Q: What are the two sequences?

A: The target is acetate--CoA ligase [ADP-forming] I from Cyberlindnera, possibly just one domain: MAFFTPQRVYAVLGASTNPSKFGNIITNWYINHSLPAIPVNPTSSEILTLKTSPTLTDAIKTAYAEHPDIDGISVSVVTPPQISKKAMEDLGKEVKSVWFQPGSYDQESIDIAKSKGVEVIAGGKCILVLGESMMTAAKL

The starting minibinder is: SEEERFEKFFNNFDFSAFSSEFSEEEDPEFGAKFRKFTGKMSSGRTEESAEKQIAVAEELLREASEKYRQFIEFLLWVLRRRLAILRRRSQ

A model of the two together, with the target as the first chain:
Amino acid sequence: MAFFTPQRVYAVLGASTNPSKFGNIITNWYINHSLPAIPVNPTSSEILTLKTSPTLTDAIKTAYAEHPDIDGISVSVVTPPQISKKAMEDLGKEVKSVWFQPGSYDQESIDIAKSKGVEVIAGGKCILVLGESMMTAAKL
Amino acid sequence: SEEERFEKFFNNFDFSAFSSEFSEEEDPEFGAKFRKFTGKMSSGRTEESAEKQIAVAEELLREASEKYRQFIEFLLWVLRRRLAILRRRSQ
């Protein structure tokens, strides 16, 4: 429910140009489901036809510039745990939900996100399996 | 239905993609076992084959480093869901 809403924009933290990497596959999942997503990657300007943002902060700016009436940002986290932790330390209030994909977290990352009042999905849950049913439950 | 969506995912997803997340050879022997497991994950269509796949995944989990552990735990969840569906259909 809280991760998907009709007025949410999505960010893929750890998006990748490499089609064999989880960050590429998940970015493509958002495209295939017609969800507005911004890939976050520090060096590439484009991933899978989507313009990237170099940081999550820049992605938030882009999201609100392109979609002024959104209710917030949901983040798919596909970075190594150390990078994820740093990102959670710097979360802005615009981020309403975080989904840690397998391989992206440790307990500290989860605890930091929760301490900021963010809805957290973790525990080995993967958007590739659960995303469609959660979209349906959210009436998307 | 949820069961139909899960079946579509399970039958069409290339599980070997999970092994591509481990391009570095920190433990090449374990990595080879994991690649073999993910490469064969969709092959069985029976309760027996699902049970064997779960047993292999449980064995791998006992040896896994933390990153592999998270992926194996997810794959176990998938396989256990698959087994539950197969058992229900055999009733």

Q: Where is the site?

A: It spans the target's S20–I25 region, the loop around P102–Y105, and the loop and helix from G123 to S133. All structures and binding changes here are computed, not measured. Each trial alters the reference, the best binder so far.

Q: After Q70S and W77I, how well does the binder bind?

A: Probably far less well, with no reliable pose predicted. In the reference, Q70 hydrogen-bonds to the target backbone at G103, S104 and Y105, while W77 rests on target V129 and L130. Both shrink on helix 5, so either could be responsible.

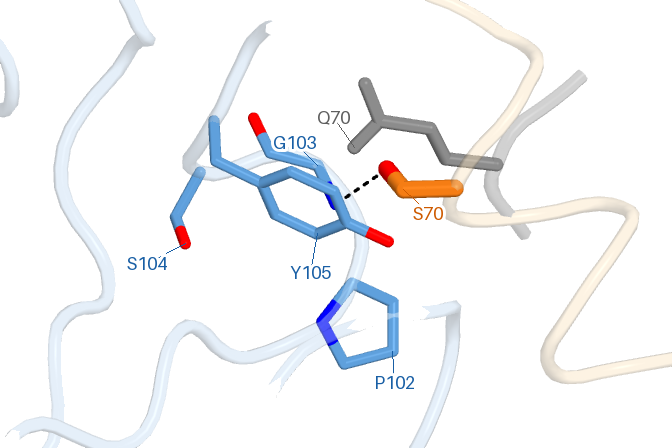
Q70S beside target P102–Y105, with the old side chain gray, the new one orange and target residues blue. The close-ups each come from a single predicted structure, whose polar contacts are dashed; a bond that most other predictions lack is treated as absent in the text.

Q: What verdict would you give K67F with Q70S?

A: Unfavourable; predicted binding goes down. K67 grazes target G103, and F67 finds no stable partner. S70 keeps the hydrogen bond to G103 but loses those to S104 and Y105, suggesting serine is too short to span that loop.

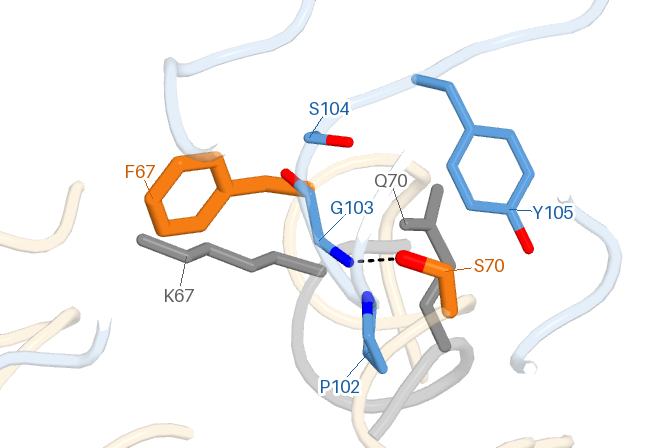
Q70S and K67F with target P102–Y105.

Q: Do E66D and W77I reduce affinity?

A: Yes, predicted affinity falls sharply, and the pose becomes uncertain. E66 has no lasting target contact to lose, whereas W77 covers target V129 and L130. That casts suspicion on W77I without isolating it.

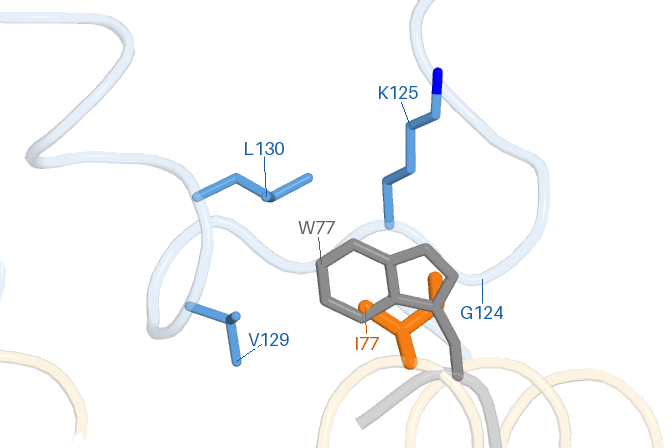
W77I with target G124, K125, V129 and L130.

Q: What do R5L and A17V do to affinity?

A: Nothing meaningful in the prediction, so the reference stays. L5 on helix 1 settles against target E132 and S133, and V17 on helix 2 against target S20 and I25, all scarcely touched before. Closer contact at these largely polar edges apparently adds little.

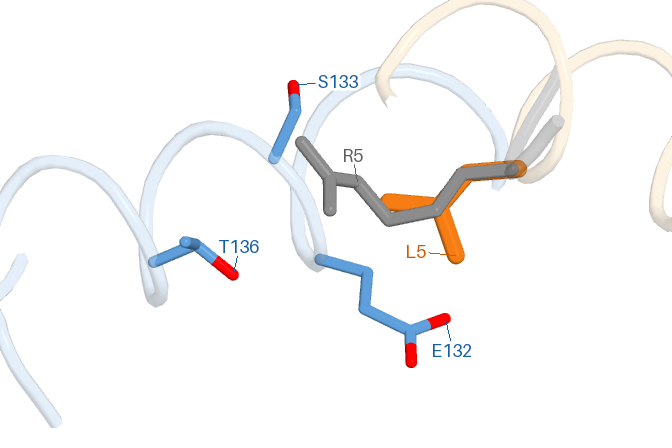
R5L with target E132, S133 and T136.

Q: How well does it bind after F18L, E47I and W77I?

A: Probably better, and this becomes the reference. L18 keeps the contact with target F22, which binder F13 now also reaches. I77 trades target V129 and L130 for G124 and K125, while position 47 stays off the interface. Tryptophan is evidently dispensable here, but no single substitution earns the credit.

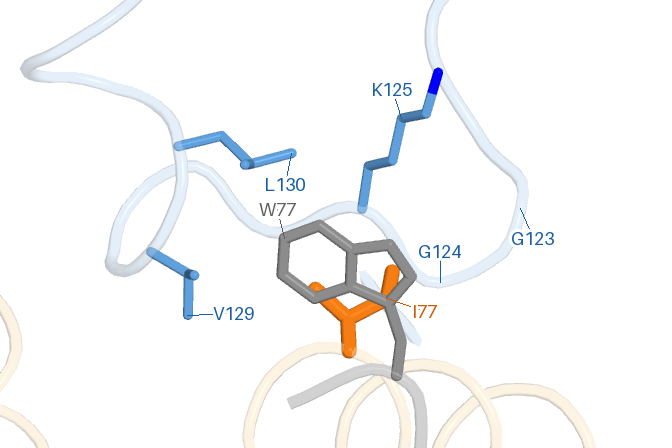
W77I with target G123–K125, V129 and L130.

Q: What is the verdict on A57L and K67F?

A: Favourable; predicted binding rises, and both carry forward. Position 57 makes no steady target contact, and F67, like the lysine, only brushes target G103. Elsewhere, binder E66 gains target D106 and a hydrogen bond to the Q107 backbone, and binder E73 meets target G123. Binder F71 and I77 lose target F22 and G124, respectively. Any benefit seems indirect, perhaps from how helix 5 sits.

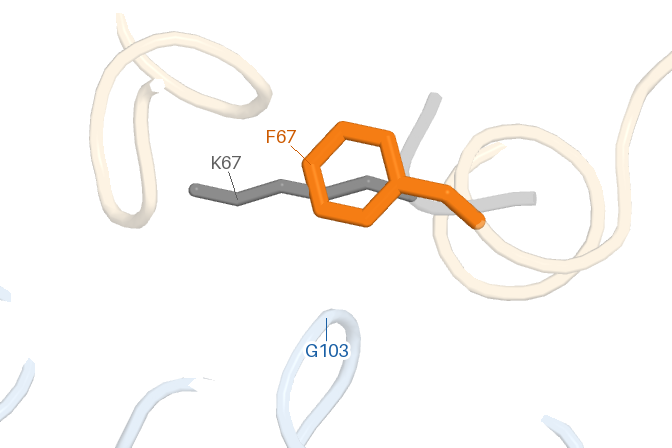
K67F beside target G103.

Q: Do F6M and F13Y reduce affinity?

A: No, they are predicted to raise it, giving a new reference. Flexible M6 fits against target V129, which F6 now only skims. Y13, in a loop, keeps target F22 but releases L128. Binder F74 also reaches target F22, and binder F67 closes on G103. Better nonpolar packing may explain the gain, though the substitutions cannot be separated.

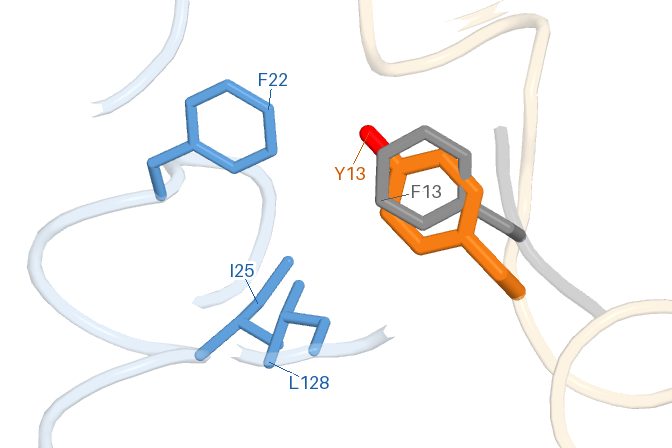
F13Y with target F22, I25 and L128.

Q: What do R5Y and F71I do to affinity?

A: They lower it greatly in the prediction, leaving no dependable pose. Tyrosine cannot replace the salt bridge R5 now makes with target E132. Isoleucine lacks the flat ring that F71 lays over target P102 and G103. Either loss could matter.

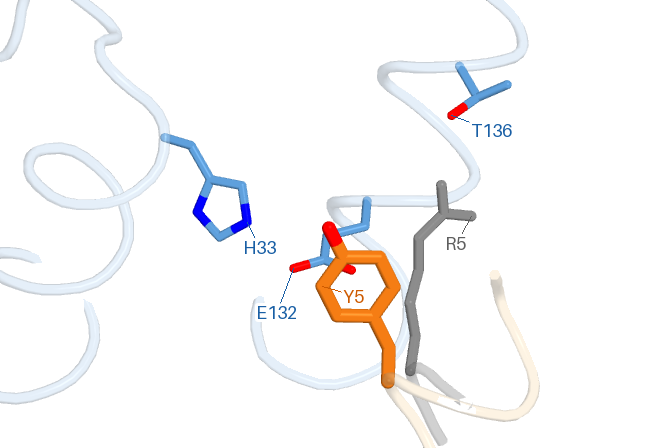
R5Y, laid onto the reference pose, with target H33, E132 and T136.

Q: How does it bind after T38A, E66D and Q70S?

A: Probably much less well. Position 38 stays clear of the target. The shorter D66 loses target D106 and Q107, and S70 gives up the hydrogen bonds to target S104 and Y105. Both keep similar chemistry with less reach, which this loop appears to require.

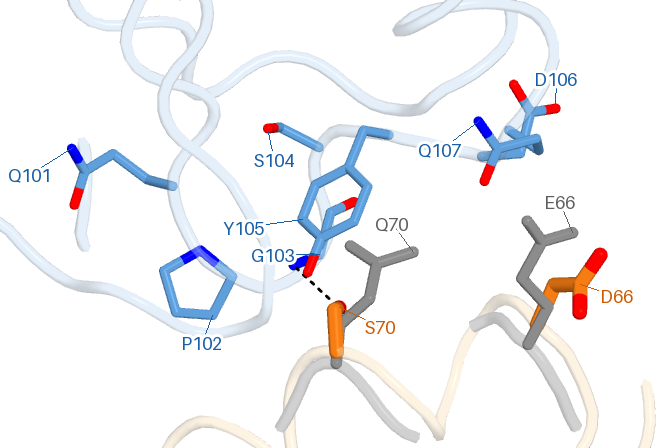
Q70S and E66D with target Q101–Q107.

Q: How would you judge Y13F with Q70S?

A: Unfavourable; expected binding drops. F13 regains target L128, but S70 loses its contact with target P102 and hydrogen-bonds only to G103. The thinner hold on that loop is a plausible cause, although the missing tyrosine hydroxyl may contribute.

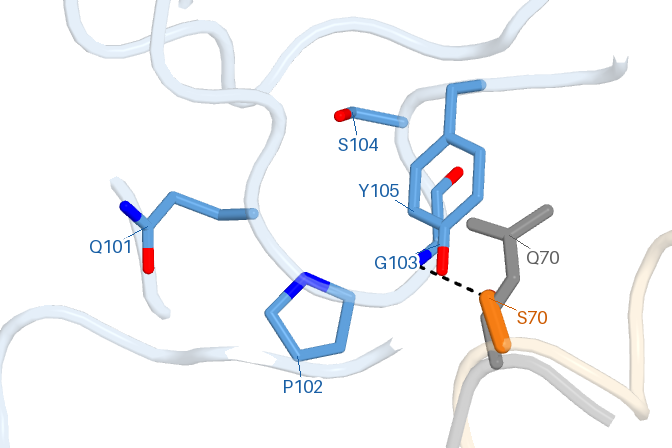
Q70S with target Q101–Y105.

Q: Do Y13F, E66D and F71Q reduce affinity?

A: Yes, steeply according to the prediction, and no convincing pose emerges. Y13 rests on target F22 in the reference, while E66 and F71 hold the target's P102–Q107 stretch. Shortening one of that pair and making the other polar may loosen it.

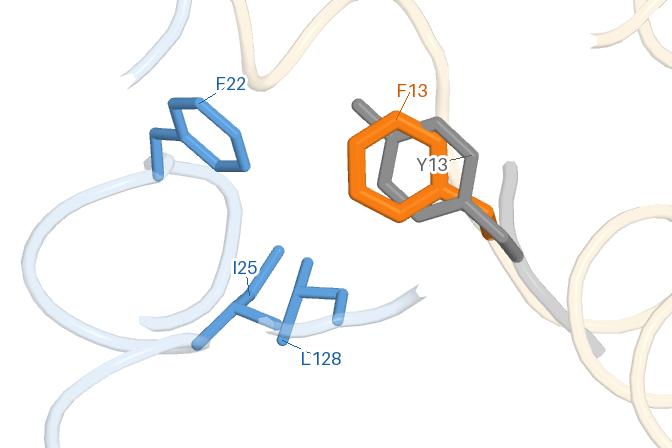
Y13F with target F22, I25 and L128.

Q: What do L18I, F74L and I77Q do to affinity?

A: They lower predicted affinity substantially. I18 nearly loses target F22. L74 retains target P102 and C126 but lets go of F22 and G124, and Q77 moves from target K125 to L130. Binder E21 also stops packing against target F22, so uncovering that ring may be costly, despite new contacts elsewhere.

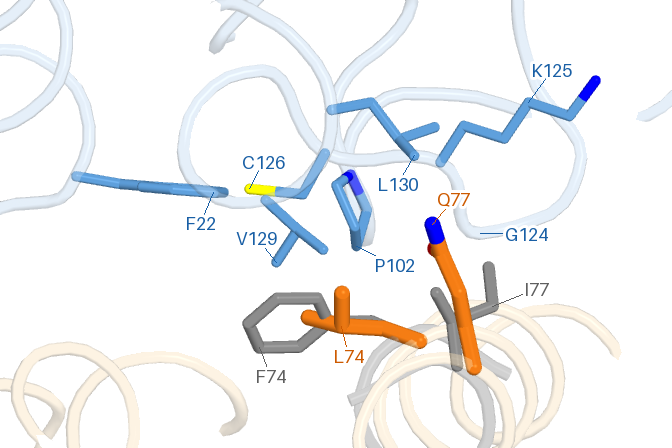
F74L and I77Q with target F22, P102, G124–C126, V129 and L130.

Q: How well does it bind with just Y13F and F71Q?

A: Probably far less well, again without a trustworthy pose, even with E66 intact. Y13F keeps an aromatic ring available for target F22 and appears in designs that hold a pose. Losing F71's ring over target P102 and G103 is therefore the likelier cause.

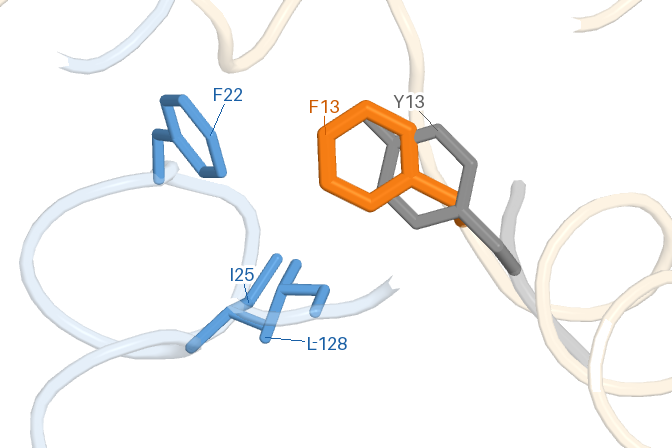
Y13F beside target F22, I25 and L128.

Q: What verdict do M6Y, F9L and F67Y get?

A: Strongly unfavourable for predicted binding. Yet each keeps its target partners: Y6 has V129, L9 has L128 and V129, and Y67 has P81 and G103. The contacts do not explain the drop.

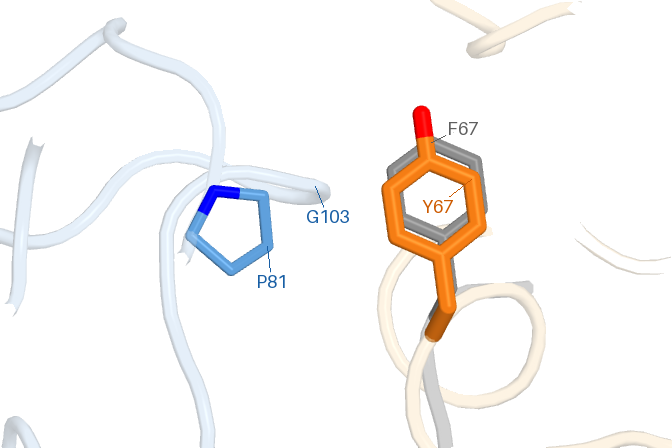
F67Y with target P81 and G103.

Q: Do F9A and Q70A reduce affinity?

A: Yes, a large reduction is predicted, with the pose unresolved. Alanine offers neither F9's broad surface for target L128 and V129 nor Q70's amide for the target's G103–Y105 backbone. Two separate footholds are probably weakened together.

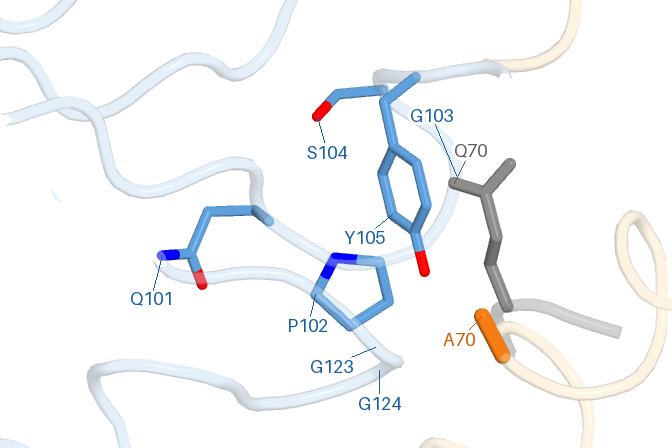
Q70A with target Q101–Y105, G123 and G124.

Q: What do R5M, Q70N and I77W do to affinity?

A: They lower it heavily in the prediction, and the binder shifts. M5 loses the salt bridge to target E132. N70 leaves the target's P102–Y105 loop for G124 and K125, while W77 moves from target K125 to L128 and V129. The shorter amide may not preserve glutamine's bonding geometry, though any of the three could drive the shift.

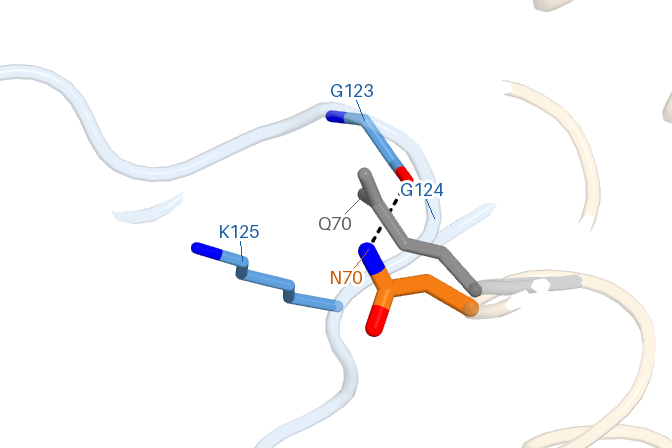
Q70N with target G123–K125, with the old binder laid onto the new pose.

Q: Which design is best overall?

A: The one carrying F6M, F13Y, F18L, E47I, A57L, K67F and W77I. It has a confidently modelled interface and is predicted to bind far better than the start: SEEERMEKFFNNYDFSALSSEFSEEEDPEFGAKFRKFTGKMSSGRTIESAEKQIAVLEELLREASEFYRQFIEFLLIVLRRRLAILRRRSQ

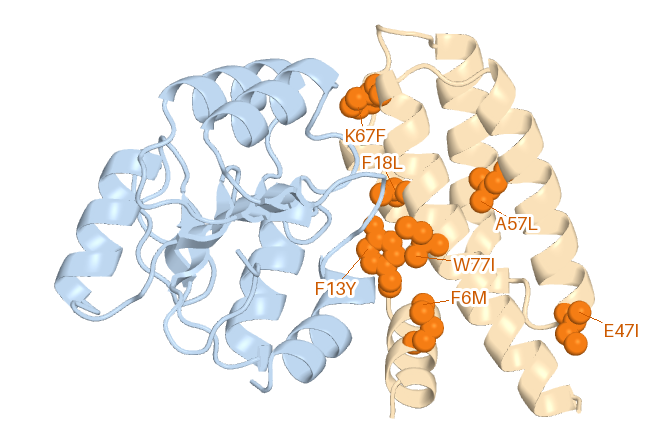
The final complex, with the target pale blue, the binder pale orange and side chains that differ from the start as orange spheres.

Q: What does this target want from a binder?

A: The predictions favor long polar side chains that reach its exposed loop backbone: binder Q70 for target G103–Y105, and binder E66 for target Q107. Around these, they favor aromatic rings, with binder F71 over target P102 and G103, and binder F74 between target F22, P102 and C126.

Target F22 is further covered by binder Y13, L18 and E21, while the nonpolar target L128–V129 patch suits binder F9 and M6. Binder I77 and F67 line the margins, and binder R5 pairs with target E132, though its charge is dispensable in the starting design.

Since substitutions come in groups, these individual roles are inferences. The predictions argue against shortening binder 66 or 70, removing the rings at 9, 71 or 74, and assuming that added edge contacts mean tighter binding.